# Tuning a minibinder against a bacterial peroxiredoxin

The target, a bacterial thioredoxin-dependent peroxiredoxin: MSLLQNGQIFPHLEVPGVGGGTISLPDDLAGSFGVVLFYRGSWCPYCNAQLAAYSRASDRFEKLGIKVVALSVDDEATSLALVDKHHLSFPVGHSADADKVAAATGAYTNTDPHHLQSTGFVLAPDARIMTAVYSSGAIGRLVAEDVAGLVEYAKSQS

The starting binder, 63 residues long: SNLTDEEYVELYKEDVEQLIDEYREYPNEANLREIYDFLRFIADNVDEEIAEKLKEYVEEALQ

The site on the target comprised a helical stretch from P45 to D59, the helical residues K85 and H86, and the loop residues W43, H87, I139, R141 and V143. Nothing was measured in a lab: every structure and every effect described here was computed.

Each candidate was made from the best design so far and compared with it. Mutated positions always belong to the binder, and the residues they touch belong to the target.

## Candidate 1: L to N at position 3, Y to L at 12, D to G at 47

L3 and D47 lay in loops and Y12 in the first helix. The starting binder had no reliable placement on the target, so none had assignable contacts.

The modelled interaction got much stronger, and all three mutations were kept. L12 packed against N48, A49 and A52, while N3 grazed H86 and H87, and G47 grazed R56. Leucine may have fitted the alanine-rich surface better than a bulky tyrosine, though no mutation was tested alone.

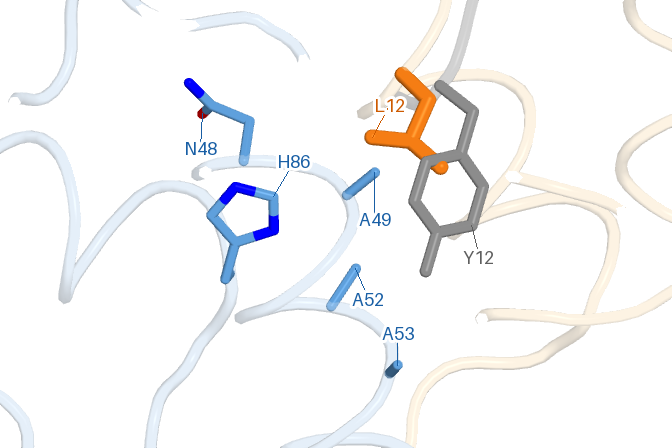
Y to L at position 12 near target N48, A49 and A52, with the old side chain gray, the new one orange and target residues blue. These views use one predicted model apiece and draw its polar contacts as dashes; the description keeps to bonds found in a majority of the models.

## Candidate 2: E to R at position 14, L to E at 19

In the first helix, E14 formed a salt bridge with K85, and L19 rested on P45.

This candidate was predicted to bind far worse and was dropped. It had no dependable pose. A positive charge facing lysine and a carboxylate against a nonpolar proline ring were both plausible culprits.

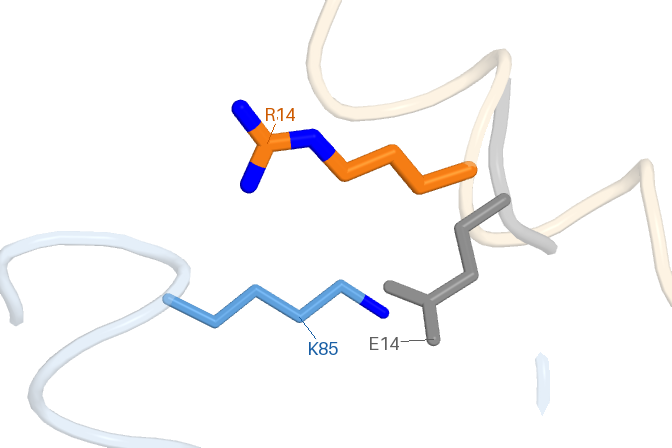
E to R at position 14, with target K85.

## Candidate 3: N to D at position 2, L to F at 19, E to V at 34

N2, in the opening loop, hydrogen-bonded to S58 and D59. L19 contacted P45, and E34, in the second helix, packed on Y46 and hydrogen-bonded to it.

The combination was expected to hurt and was set aside. F19 reached both P45 and Y46, but D2 only brushed S55 and S58, and V34 made no lasting contact. The binder's L12 and D15 also lost contacts with N48. Repulsion between D2 and target D59 may have contributed.

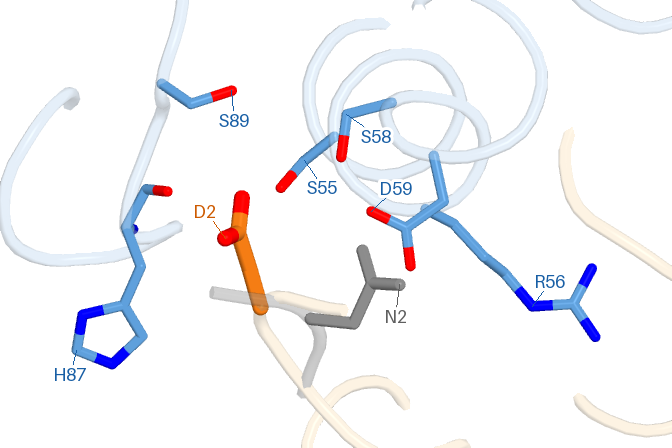
N to D at position 2, near target S55, S58 and D59.

## Candidate 4: E to L at position 14, D to T at 44

E14 was paired with K85, while D44, in the second helix, just reached V143.

Predicted binding fell sharply, with no convincing placement left, and neither mutation was kept. Both removed a negative charge, which might have mattered near a site bearing lysine and arginines.

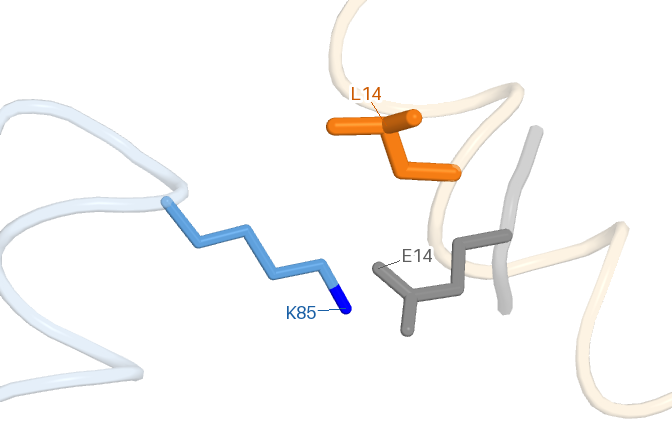
E to L at position 14, with target K85.

## Candidate 5: E to D at position 14, I to L at 50

E14 again started from its salt bridge to K85. I50, in the third helix, lay against R56.

The modelled interaction got much weaker, and the candidate was discarded. No reliable pose remained to show why two such conservative mutations cost so much.

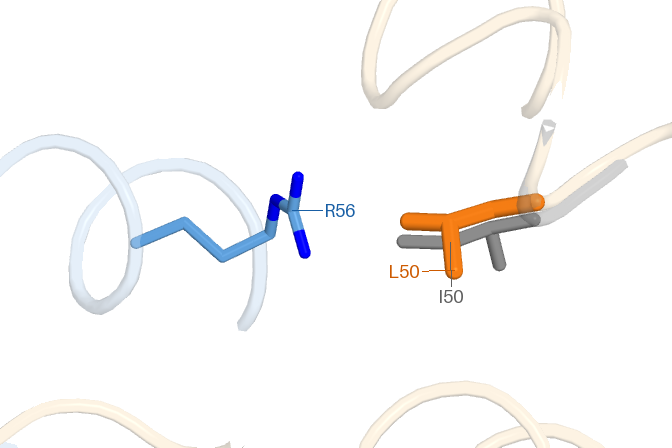
I to L at position 50, with target R56.

## Candidate 6: L to V at position 11, E to D at 14

Both old residues faced K85 from the first helix, L11 packing on it and E14 pairing with its charge.

This pair was expected to help and was carried forward. V11 contacted both K85 and H86, and the binder's N3 gained packing on H87 and a hydrogen bond to the H86 backbone. The smaller valine may have let this end settle closer. D14 scarcely reached K85, so that salt bridge was dispensable here, which cast suspicion on leucine at 50 in the previous candidate.

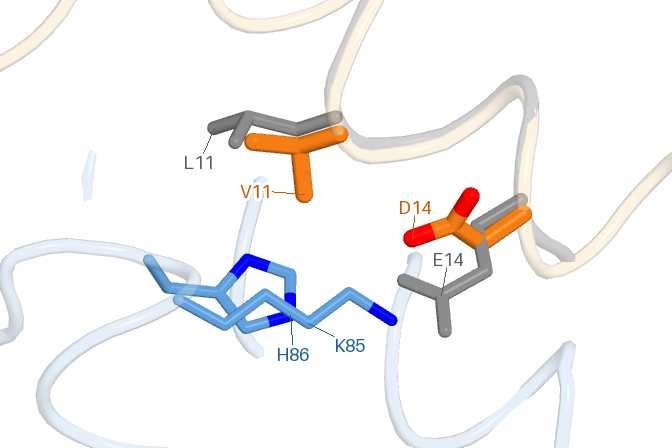
L to V at position 11 and E to D at 14, with target K85 and H86.

## Candidate 7: N to L at position 3, N to H at 45

N3 held the H86 backbone and lay on H87. N45, in the second helix, made only glancing contact with A53 and V143.

The candidate was predicted to bind better and became the best design so far. H45 packed on R141 and V143. The restored L3 kept H87 without the hydrogen bond, and the binder's L12 lost N48. The histidine ring's added contact probably outweighed those losses, although it was not tested separately.

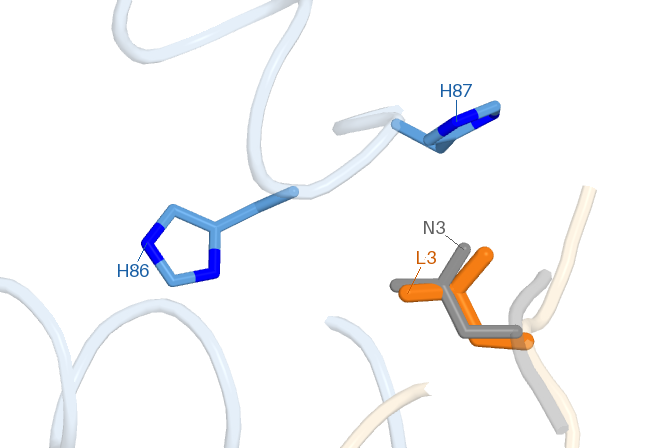
N to L at position 3, with target H86 and H87.

## Candidate 8: Q to V at position 18, F to M at 41, H to E at 45

Q18, in the first helix, hydrogen-bonded to the W43 backbone. In the second, F41 lay among Y46, A49, I139 and R141, and H45 covered R141 and V143.

The modelled interaction weakened, so these mutations were left behind. V18 rested on P45, M41 exchanged I139 for Q50, and E45 kept only V143, forming no salt bridge with R141. The binder's Y8 lost its bond to the R56 backbone. Flexible chains perhaps filled this patch less well than rings.

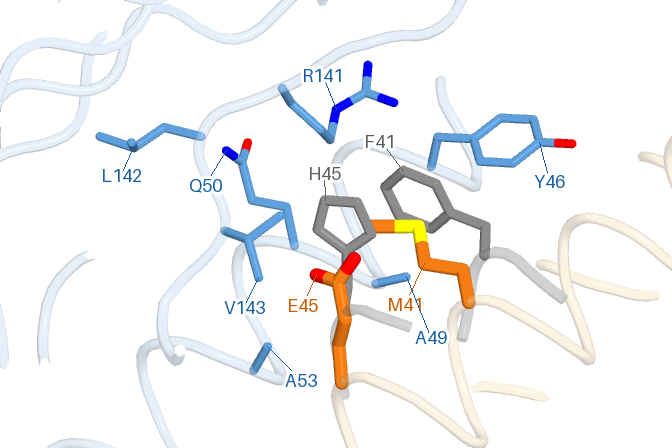
F to M at position 41 and H to E at 45, near target Y46, A49, R141 and V143.

## Candidate 9: Y to F at position 8, H to F at 45

Y8, in the first helix, packed on A52, S55 and R56 and hydrogen-bonded to S55 and the R56 backbone. H45 sat against R141 and V143.

These mutations were expected to hurt badly and were rejected. F45 added A49 and Q50 to its contacts, but F8, lacking a hydroxyl, lay on A52, A53 and R56 with neither hydrogen bond. The binder's L3, V11 and L12 each lost a contact too. The hydroxyl may have held the first helix in register.

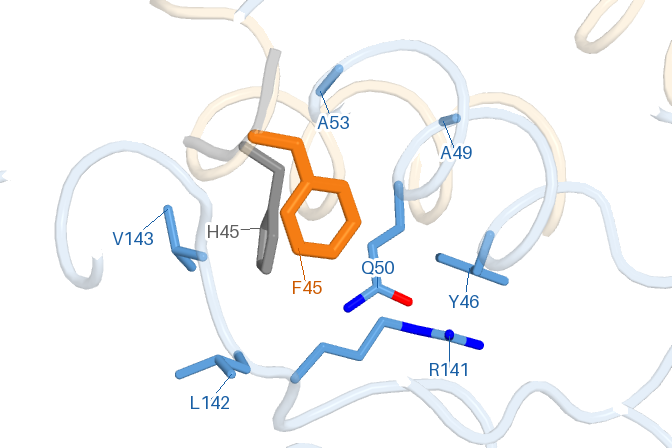
H to F at position 45, near target A49, Q50, R141 and V143.

## Candidate 10: L to Y at position 3, D to M at 37

L3 rested on H87, and D37, in the second helix, skimmed Y46.

Binding was predicted to be far worse, and the best design so far stood. M37 still only skimmed Y46, while Y3 spread over H86 and H87. The binder's Y8 traded its bonds to S55 and R56 for one to the A53 backbone, suggesting that the larger ring at 3 had displaced it.

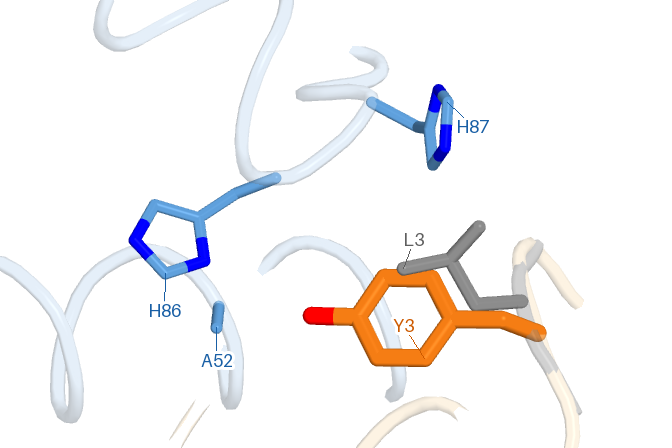
L to Y at position 3, near target H86 and H87.

## Candidate 11: V to I at position 11, L to F at 19

V11 contacted K85 and H86, and L19 contacted P45.

The modelled interaction got stronger, and both mutations were adopted. I11 kept the same partners, while F19 spanned P45 and Y46. The binder's Q18 let go of W43, and its E34 of Y46, so extra nonpolar packing apparently compensated for those hydrogen bonds. F19 had also appeared in candidate 3, whose setback may therefore have come from its other mutations.

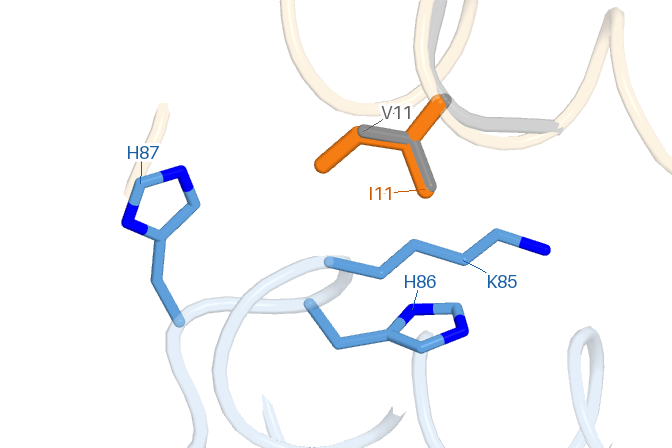
V to I at position 11, with target K85, H86 and H87.

## Candidate 12: I to Y at position 11, I to Y at 50

I11 packed on K85 and H86, and I50 on R56.

The two tyrosines were expected to hurt greatly and were not retained. Y11 stayed on K85 and bonded to its backbone but lost H86, and Y50 swapped packing on R56 for a hydrogen bond. The binder's Y8 again lost its bonds to S55 and R56. The rings were probably too bulky to preserve the fit.

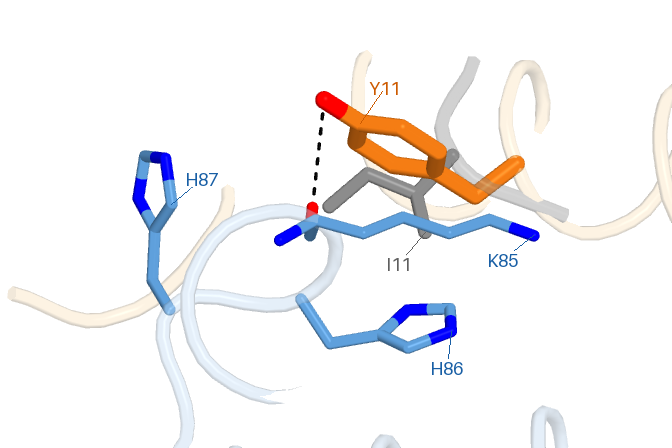
I to Y at position 11, with target K85, H86 and H87.

## Candidate 13: D to M at position 15, F to I at 19

D15, in the first helix, packed on P45 and N48, hydrogen-bonded to N48 and formed a salt bridge with K85. F19 covered P45 and Y46.

A much weaker predicted interaction ruled this candidate out. M15 preserved the packing but neither polar interaction, and I19 reached only P45. Either loss could have contributed.

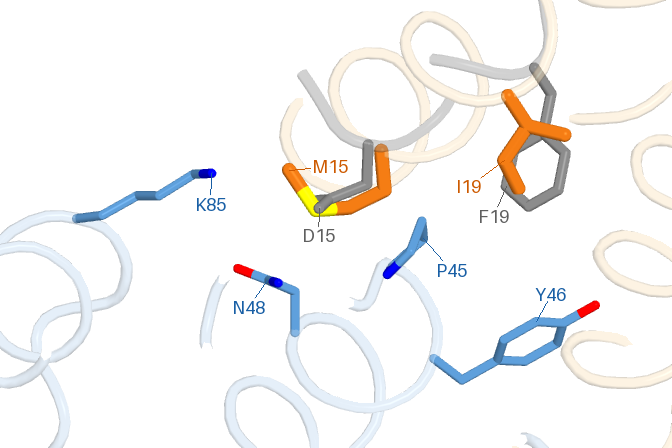
D to M at position 15 and F to I at 19, with target P45, Y46, N48 and K85.

## Candidate 14: Y to N at position 8, F to D at 19, F to V at 41

Y8 held S55 and R56, F19 lay on P45 and Y46, and F41 contacted Y46, A49, I139 and R141.

The candidate was predicted to bind far worse and was abandoned. It had no trustworthy pose, presumably because removing three aromatic rings stripped away too much packing surface.

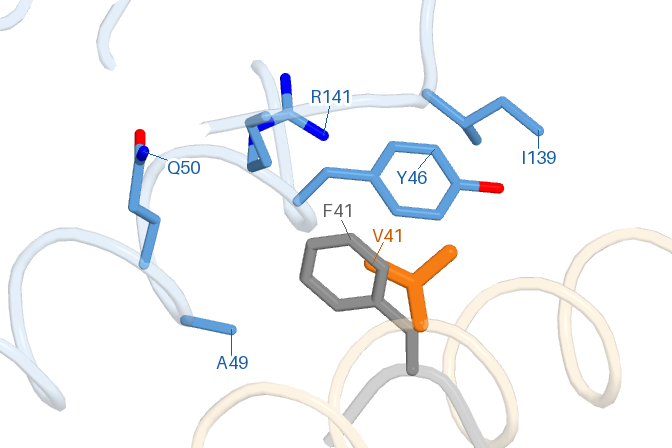
F to V at position 41, near target Y46, A49, I139 and R141.

## Candidate 15: L to F at position 3, F to V at 38, F to L at 41

L3 touched H87. F38, in the second helix, packed on P45, Y46 and A49, sharing the latter two with F41.

The modelled interaction became far weaker, and nothing was carried forward. The binder could not be placed with confidence. Shrinking both phenylalanines likely left gaps around Y46 and A49, though the added bulk at 3 may also have hurt.

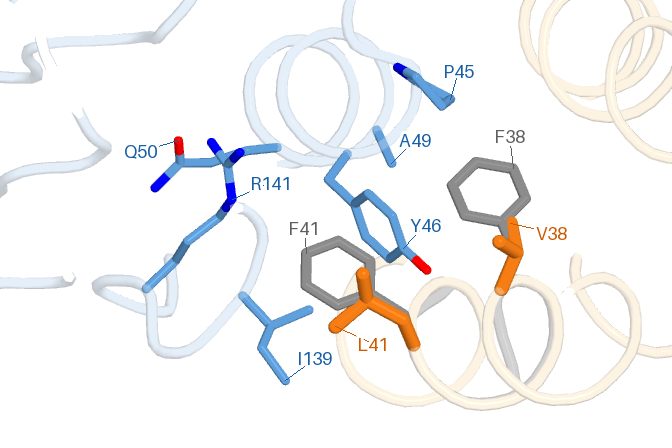
F to V at position 38 and F to L at 41, laid onto the earlier design's pose near target P45, Y46 and A49.

## Candidate 16: N to D at position 2, Y to R at 8, D to T at 15

N2 hydrogen-bonded to S58 and D59, Y8 to S55 and the R56 backbone, and D15 to N48, alongside its salt bridge with K85.

Predicted binding dropped steeply, and the mutations were declined. D2 moved to H87, R8 kept S55 but lost the backbone bond to R56, and T15 retained only P45. Several polar anchors had gone together, so none could be blamed alone.

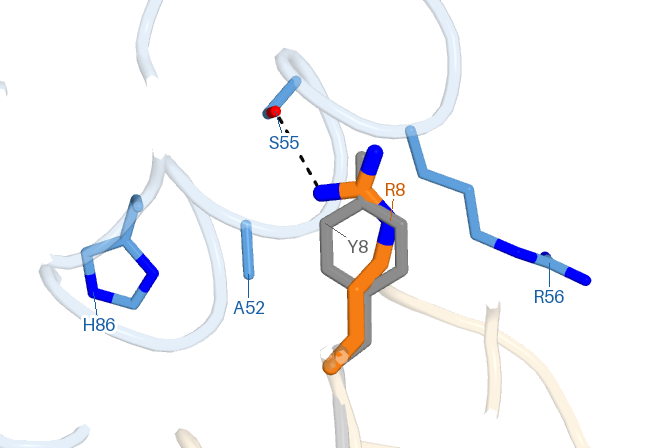
Y to R at position 8, near target S55 and R56.

## The best design and what the target wants

Candidate 11 was the best overall, with a confidently modelled interface and far better predicted binding than the start. It differed from the start by I11, L12, D14, F19, H45 and G47.

Its sequence: SNLTDEEYVEILKDDVEQFIDEYREYPNEANLREIYDFLRFIADHVGEEIAEKLKEYVEEALQ

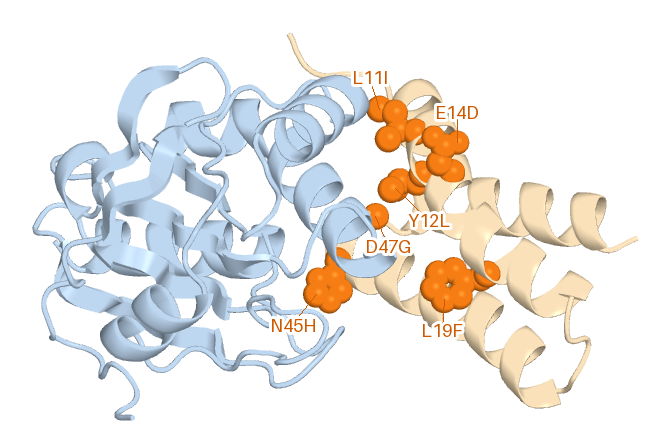
The final complex, with the target pale blue, the binder pale orange and side chains that differ from the start as orange spheres.

Mutations always came in groups, so these preferences were inferred. The predictions favored phenylalanines at binder positions 19, 38 and 41 around target P45, Y46 and A49, with leucine at 12 on A49 and A52, and histidine at 45 against R141 and V143. They favored compact aliphatic residues at the edges: leucine at 3 on H87, isoleucine at 11 on K85 and H86, and isoleucine at 50 on R56.

The favored polar anchors were asparagine at 2 for S58 and D59, tyrosine at 8 for S55 and the R56 backbone, and aspartate at 15 for N48 and K85. The binder's D5, never varied, also formed a salt bridge with R56.

The predictions argued against shrinking the phenylalanines, placing acids at 2 or 19, removing the acid at 14 or 15, and putting aromatic rings at 3, 11 or 50. Every candidate that disturbed the hydrogen bonds of the binder's Y8 was predicted to bind worse, even when it gained contacts elsewhere.